Swaps in a 66-residue minibinder against a DUF1573 domain-containing protein

The target is a DUF1573 domain-containing protein from Duncaniella.

Target sequence: STGLSELASDTLSETLPKVISNTNNIVDVDENIINLEKVQVGSSLHRDVLFSNIGNDTVFINKVVASCNCMELVFMEEYLKPNSDIKAILNYKADTIPESIEGTIHIFYKDFESPSVIQIKGLKIN

Starting minibinder: NEEEDENVVISDEEFRQFPRDFREEFERLKRELGLEDDEEAARRLRRRLFERYWRRVKRRARERQQ

Modelled complex:
Amino acid sequence: STGLSELASDTLSETLPKVISNTNNIVDVDENIINLEKVQVGSSLHRDVLFSNIGNDTVFINKVVASCNCMELVFMEEYLKPNSDIKAILNYKADTIPESIEGTIHIFYKDFESPSVIQIKGLKIN
Amino acid sequence: NEEEDENVVISDEEFRQFPRDFREEFERLKRELGLEDDEEAARRLRRRLFERYWRRVKRRARERQQ
Repeated sequence: STGLSELASDTLSETLPKVISNTNNIVDVDENIINLEKVQVGSSLHRDVLFSNIGNDTVFINKVVASCNCMELVFMEEYLKPNSDIKAILNYKADTIPESIEGTIHIFYKDFESPSVIQIKGLKIN
Repeated sequence: NEEEDENVVISDEEFRQFPRDFREEFERLKRELGLEDDEEAARRLRRRLFERYWRRVKRRARERQQ
């Protein structure tokens, strides 16, 4: 039988549920959790991040929202064609407080409601 | 890929200036080269410019460590 569950499974796997995992099943990020490891207090750094369009439509980057002004992303390109990838650079500025790093970055795409979400972890050390 | 696995320590000035410099240079070159209506060429320019800035940042970081 063609049962709706079998057809829906194939279709839903390709279209991906928008409510739960649309943090983003259209653009894949090679590191959803970026561990900066040990970062000296007061220092600044750059780190590469790879984004891949695994969907069927060209995706335009709309805006990037970080949990603090200490971090941001600079993208190589303003959009991703299907089956292509781009590099971005994560910029991070550590303050002078030697504590754990906890942050998030949301990347919103034009005409899509669900962002990509990257968690930033690490430890600021003296 | 080997170039993705390391933090690159930078100065406060480099932290603030790279995003601005990159955006300004890309928009300027896109206009100078007449690429506003050529998305493929503009994309190739942006990629090349991004990699040039990134190489410069890494080179300066290495020079400071020497």

Every structure and every binding outcome below was computed; nobody has measured whether any of these designs binds.

1. The first variant carried I10L, in the binder's first strand, and R43Y, in its second helix. The starting design was the parent, and the model could not place it reliably on the target, so neither old residue had contacts worth reading. Predicted affinity was lower with the two swaps, and the parent stayed. The new placement was no more trustworthy. L10 was still greasy, while Y43 gave up a positive charge, which may have hurt, though the pair can't be separated.

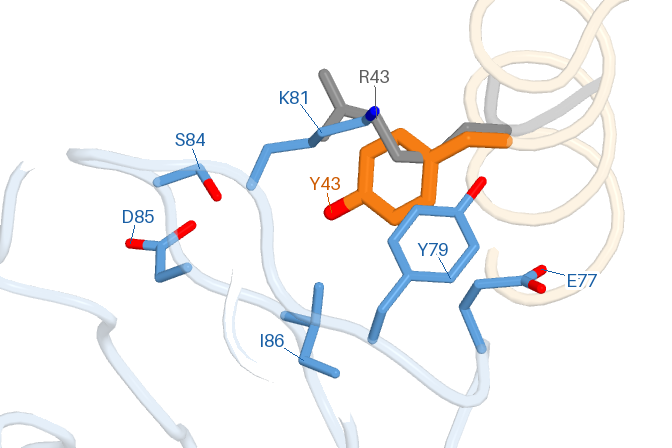
Close-up of R43Y with the old side chain in gray, the new one in orange and target residues E77, Y79, K81, S84, D85 and I86 in blue. These views use one predicted model apiece and draw its polar contacts as dashes; the text goes by what most predictions agree on, which may be fewer bonds.

2. Next came I10K in strand 1 and E51P in helix 2, again on the starting design. With the parent's position on the target unsettled, what I10 and E51 touched was unknown. The combination was computed to be unfavorable and was dropped. No dependable contacts appeared for K10 or P51. Proline tends to disrupt the middle of a helix, so P51 is a plausible culprit, but K10 also put a charge where a hydrophobic side chain had been.

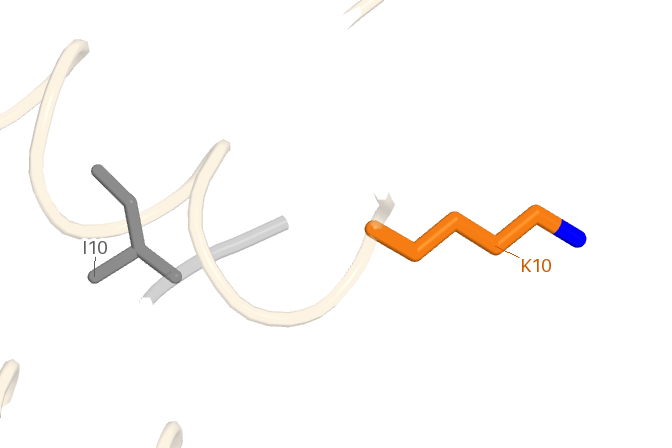
Close-up of I10K, with no target residue close enough to be drawn.

3. This variant paired E3I, in the loop near the N-terminus, with S11P, in the loop just after strand 1. Neither E3 nor S11 had a contact that could be trusted in the parent. Predicted binding was weaker, so the parent was kept. I3 traded a negative charge for a hydrophobic side chain and P11 lost a small polar one, but with no reliable placement the contacts offer no explanation.

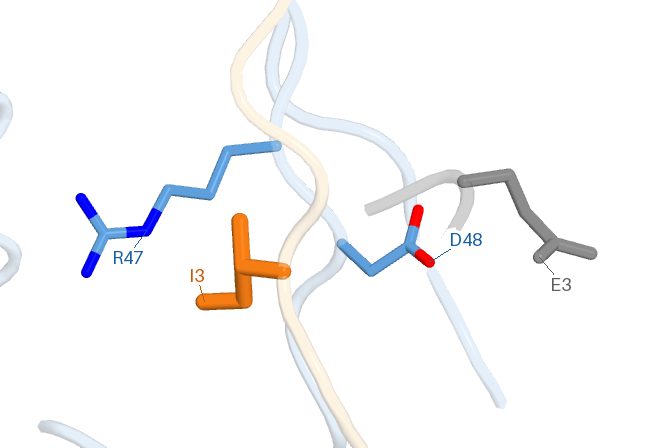
Close-up of E3I, with target residues R47 and D48.

4. N7H was tried alone, in the loop leading into strand 1. The parent's model gave no firm partner for N7. The swap was computed to be unfavorable, and N7 stayed. H7 had no dependable partner either. Histidine is bulkier than asparagine, which may matter here, but that is only an inference.

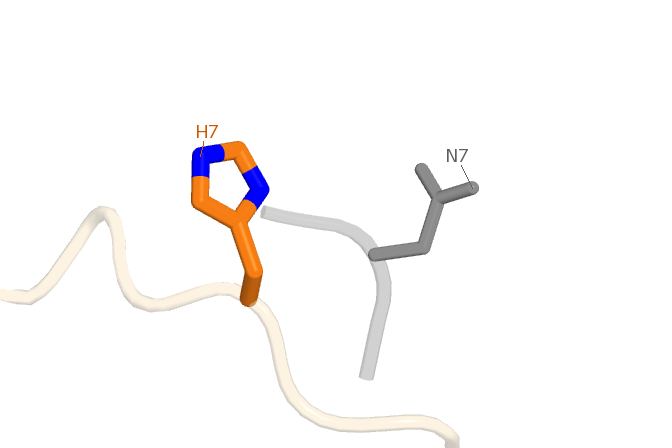
Close-up of N7H, with no target residue close enough to be drawn.

5. The same loop position was changed again, this time as N7Y, together with F18L in helix 1. For both old residues, the parent's contacts remained unreadable. Predicted affinity was lower than the parent's, and neither swap was carried forward. Y7 was much larger than N7, and L18 lost an aromatic ring. Either could have contributed, and the uncertain placement doesn't say which.

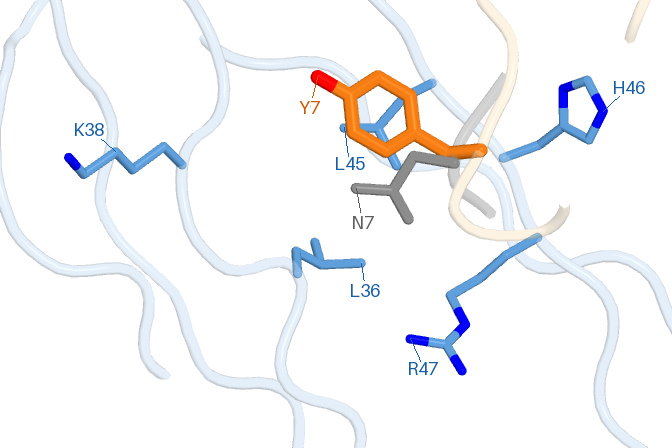
Close-up of N7Y, with target residues L36, K38, L45, H46 and R47.

6. F15M, in helix 1, was a single swap. What F15 did at the interface could not be told from the parent's model. The result was weaker predicted binding, and F15 was retained. M15 is still hydrophobic but has no ring, so the lost aromaticity is a reasonable suspect, even though no trustworthy contact confirms it.

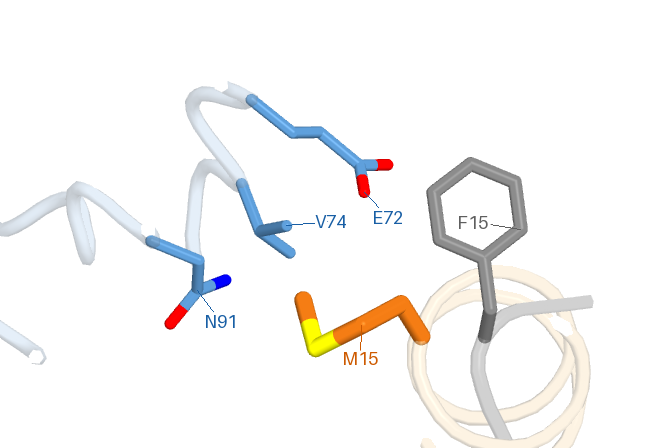
Close-up of F15M, with target residues E72, V74 and N91.

7. Two helix 2 arginines changed at once here: R43L and R46K. The parent still offered no reliable contacts for either. Together they were computed to be unfavorable, so both arginines remained. L43 removed a positive charge, whereas K46 kept one. The loss at 43 may therefore have cost more, but this variant can't prove it, and its own contacts were equally unsettled.

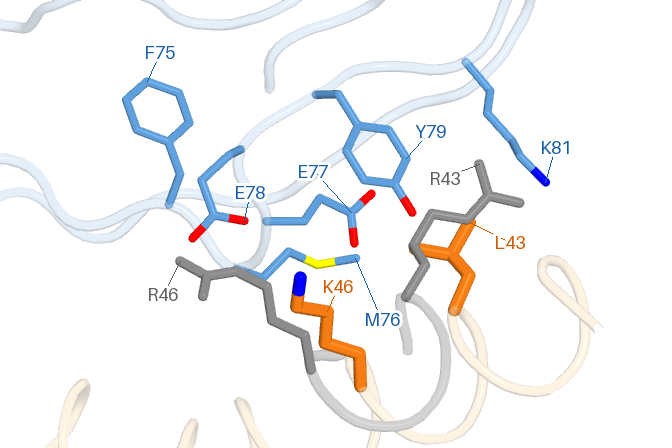
Close-up of R46K and R43L, with target residues F75, M76, E77, E78, Y79 and K81.

8. F15M returned, now alongside E6Q in the loop before strand 1. Neither F15 nor E6 had an interpretable contact in the parent. Predicted affinity came out lower, and the parent carried on unchanged. Q6 removed a negative charge without rescuing M15. Since F15M had also fallen short alone, the missing aromatic ring again seems a likely contributor.

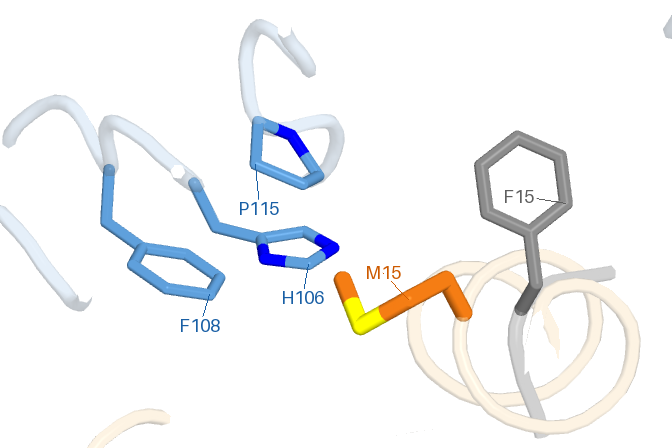
Close-up of F15M, with target residues H106, F108 and P115.

9. E4W, in the N-terminal loop, was combined with E27L in helix 1. Both swaps replaced an acid with a hydrophobic side chain, and the parent's model assigned neither acid a dependable partner. Predicted binding was weaker, and the two acids stayed. No reliable contact emerged for W4 or L27, so the cause remains open.

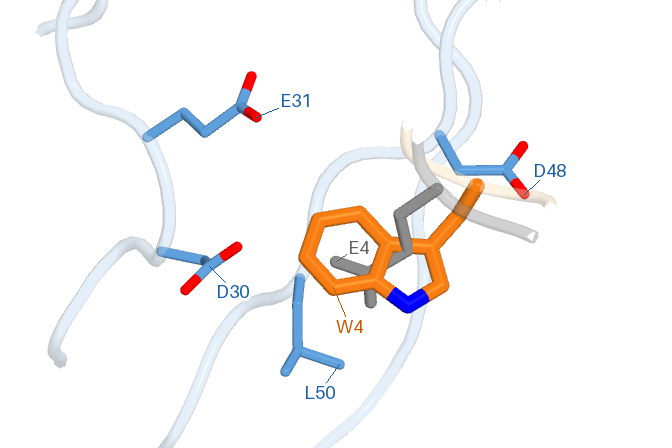
Close-up of E4W, with target residues D30, E31, D48 and L50.

10. V8W in strand 1 went in with R46Y in helix 2. As before, V8 and R46 had no contacts firm enough to describe. The variant was computed to be unfavorable and was set aside. W8 was far bulkier than valine, and Y46 dropped a positive charge. Either change might explain the result, but the model placed neither with confidence.

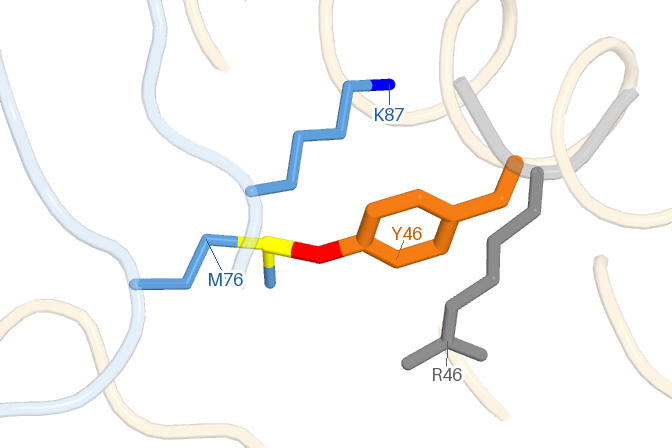
Close-up of R46Y, with target residues M76 and K87.

11. This variant joined V8I, in strand 1, to S11P, in the loop after it. The parent was still the starting design, with no readable contacts at either position. Predicted affinity was far higher, so both swaps were carried forward. I8 now had a backbone-to-backbone H-bond with the target's H46, while P11 had no steady target contact. Isoleucine's slightly larger hydrophobic side chain may have suited the strand, but P11 came with it, so the credit can't be assigned.

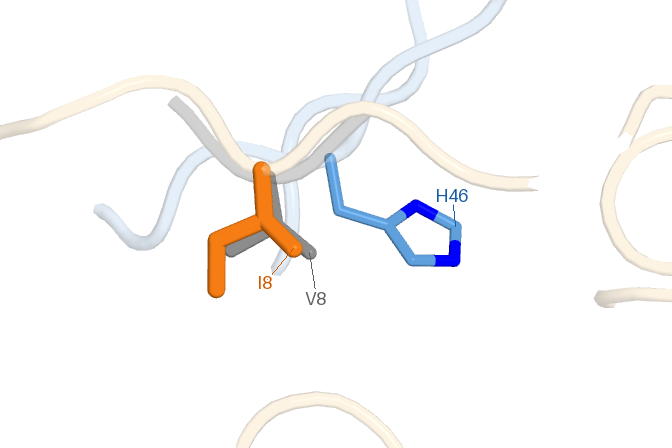
Close-up of V8I, with target residue H46.

12. On that new parent, E4P in the N-terminal loop was combined with P19L in helix 1. E4 had no steady target contact, while P19 packed against E72 and V74. The pair was computed to be far more favorable, and both swaps joined the parent. P4 touched nothing steadily and L19 made only slight contact with V74, so local contacts don't explain the gain. The whole binder shifted: F15 moved from S44 to H46, I8 added a backbone H-bond to H46, and I10's packing and D12's H-bond on S44 were lost. D5 also came near E31, a like charge.

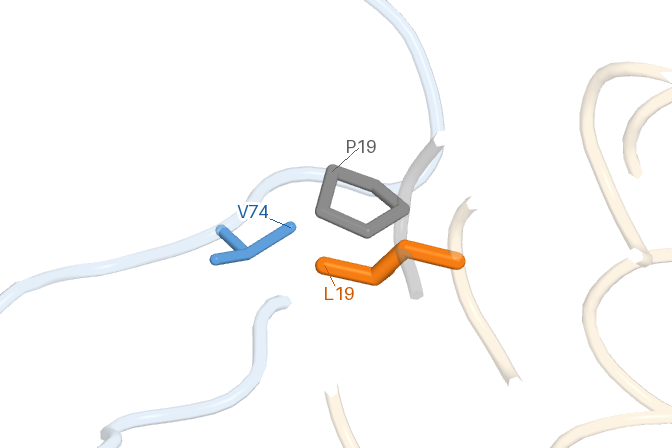
Close-up of P19L, with target residue V74.

13. R46H and E51P then altered helix 2. In the parent, R46's side chain made an H-bond to the backbone of M76 and packed on E77, while E51 formed a salt bridge with K87. Predicted binding was far weaker, and the parent held. H46 kept the H-bond to M76 and packed on that residue instead of E77; P51 had no steady contact. W54 gained packing on M76, but F18 lost I89, and R43 lost both its packing and its salt bridge with E77. Proline's poor fit within a helix may be part of the reason, though R46H can't be cleared.

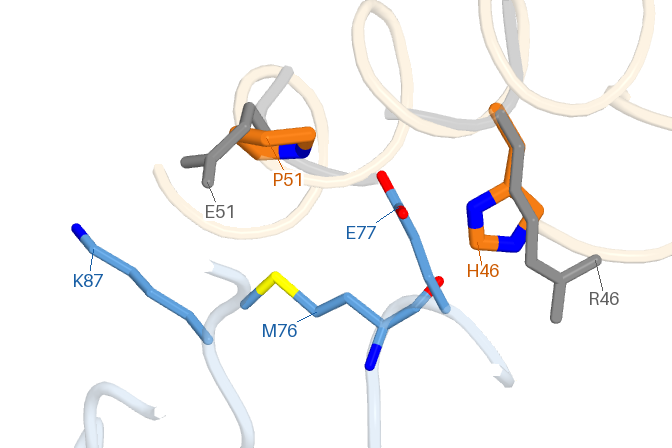
Close-up of R46H and E51P, with target residues M76, E77 and K87.

14. I10A and R43I trimmed strand 1 and helix 2. I10 had a backbone-to-backbone H-bond with S44 and packed on H46. R43 packed on E77, Y79 and K81 and formed a salt bridge with E77. Predicted affinity was lower, so the swaps were rejected. A10 kept the S44 bond and gained a backbone H-bond to H46, but no longer packed there; I43 still packed on Y79 and K81 but lost E77. Elsewhere, the binder's R47 lost its salt bridge with the target's D85, while D5 gained one with the target's R47. The lost charge pairing at 43 probably mattered, with the smaller A10 a second suspect.

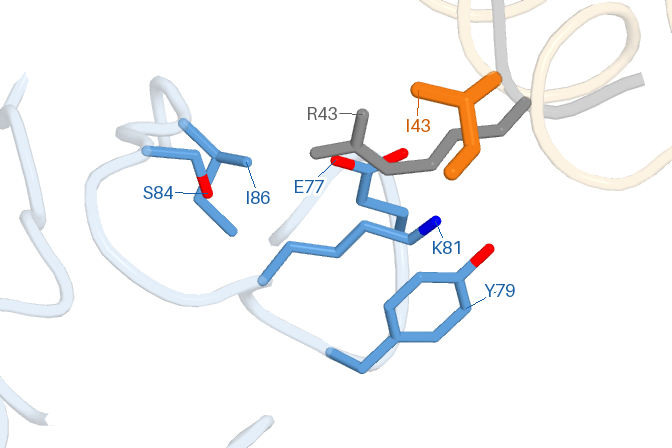
Close-up of R43I, with target residues E77, Y79, K81, S84 and I86.

15. E51L was tested by itself in helix 2. E51 had a salt bridge with K87 to lose. Even so, predicted binding was stronger, and L51 entered the parent. The new side chain packed on M76 and K87, although D5 now sat near D48, another like charge. The likely reason is that a hydrophobic side chain suits M76 and can also lie against the carbon chain of K87.

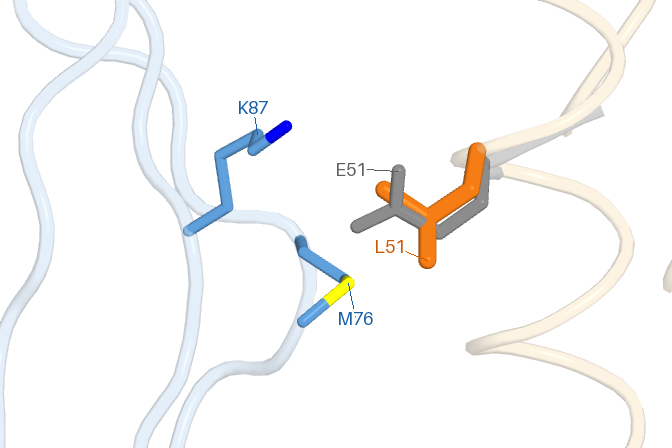
Close-up of E51L, with target residues M76 and K87.

16. E40L and L51M came next, both in helix 2. E40 formed a salt bridge with K81, and L51 packed on M76 and K87. Predicted affinity was essentially unchanged, and the parent was kept. L40 found no steady partner, while M51 packed on the same two residues as L51. Two close approaches of like charge, D5 to D48 and K58 to K87, also disappeared, which may have offset the lost salt bridge.

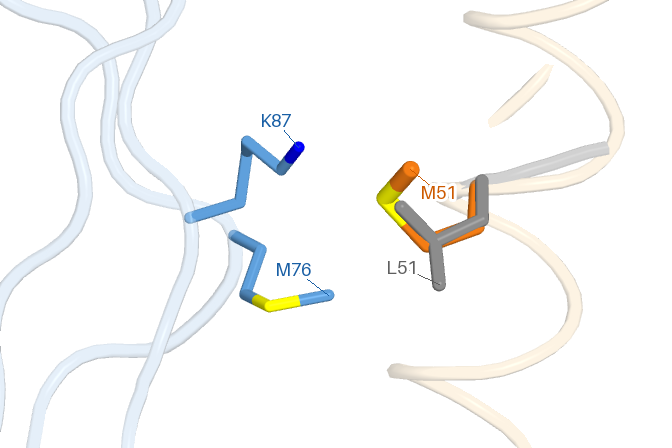
Close-up of L51M, with target residues M76 and K87.

17. I10F was a single swap in strand 1. I10 shared a backbone-to-backbone H-bond with S44 and packed on H46. The variant was computed to be far less favorable, leaving I10 in place. F10 kept both of those contacts and added a backbone H-bond to H46; D12 gained an H-bond to N91, while I8 lost its backbone H-bond to H46. The contact changes don't account for so large a drop. Phenylalanine's extra bulk may simply be too much there.

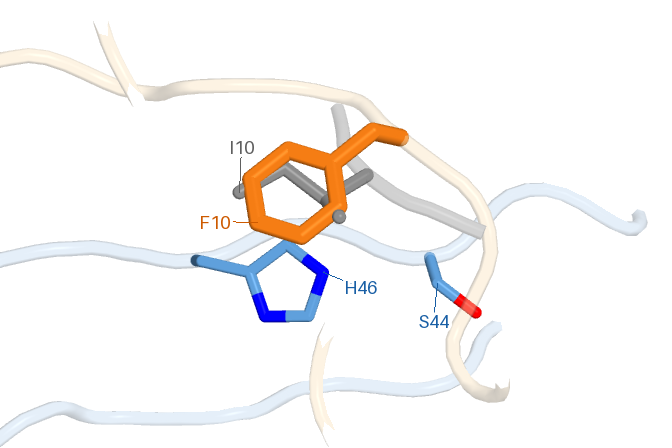
Close-up of I10F, with target residues S44 and H46.

18. R16K and L19W both fell in helix 1. R16 had a salt bridge with E72, despite lying near the like-charged K93, and L19 made slight contact with V74. Predicted binding was weaker, and neither swap was adopted. K16 had no steady contact, while W19 packed on V74. F15 lost its own packing on V74, and a backbone H-bond to H46 passed from I8 to I10. Losing the charge pair with E72 is a plausible reason, but W19 may share the blame.

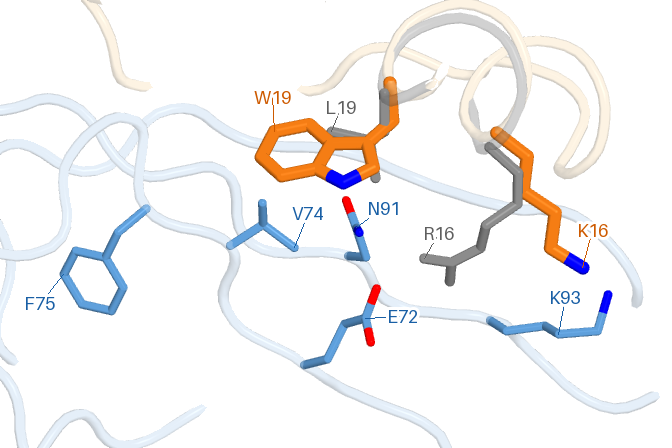
Close-up of R16K and L19W, with target residues E72, V74, F75, N91 and K93.

19. E6Q, in the N-terminal loop, accompanied R47A in helix 2. E6 only grazed the target's H46 and R47. The binder's R47 packed on M76 and E77, formed salt bridges with E77 and D85, and made a side-chain H-bond to the backbone of D85. Predicted affinity was lower, and the parent stood. Q6 still made only light contact, now reaching D48 too, while A47 kept just its packing on E77. The loss of two charge pairs is the likeliest reason, though E6Q was present as well.

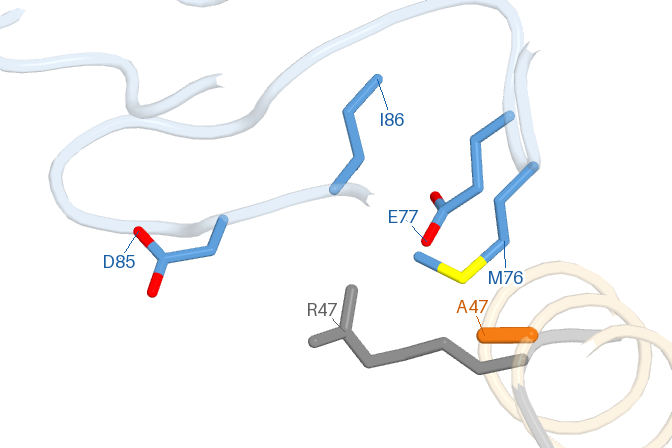
Close-up of R47A, with target residues M76, E77, D85 and I86.

The overall best was therefore the variant from paragraph 15, carrying E4P, V8I, S11P, P19L and E51L. Its predicted affinity was far higher than the starting design's, and the model placed it on the target with confidence.

Final sequence: NEEPDENIVIPDEEFRQFLRDFREEFERLKRELGLEDDEEAARRLRRRLFLRYWRRVKRRARERQQ

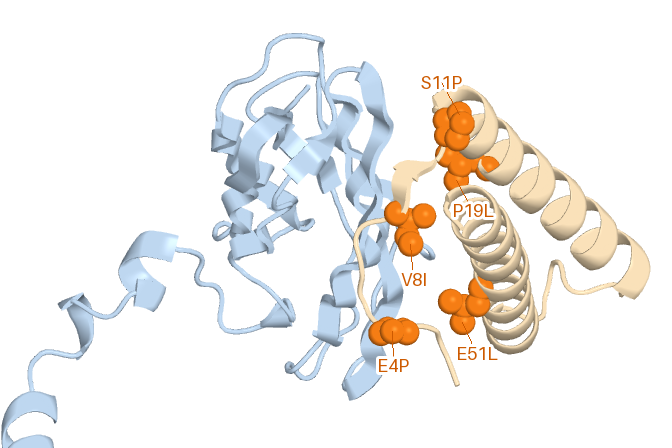
The whole final complex, with the target in pale blue, the binder in pale orange and the side chains that differ from the start as orange spheres.

What this target wants from a binder, as far as the predictions go, is a strand beside S44 and H46 and a helix carrying positive charge to E77 and D85. In the strand, I8 and I10 paired with those residues through their backbones. The predictions favored isoleucine at 10: L, K, A and F all scored lower, although only F was tested alone. Just before the strand, N7 reached the target's L36, L45 and R47, and the bulkier H and Y both did worse.

In helix 1, F15 packed on H46, V74, I89 and N91, and its ring appeared worth keeping, since methionine lost out even alone. R16 paired with E72. Leucine at 19 was in the best design, but both P19L and L19W came with other swaps.

In helix 2, R43, R46 and R47 served E77, M76 and D85. Every replacement scored lower, always in company, so the case for arginine is consistent rather than proven. Position 51 favored a flexible hydrophobic side chain against M76 and K87: leucine gained alone, and methionine held level alongside E40L. W54 and K58, never varied, both reached D48.

The predictions advise against proline at 51, extra bulk at 10 and loss of the helix 2 arginines. D5 sat near D30, E31 and D48, so a less acidic residue there would be a sensible idea, but it was never tested.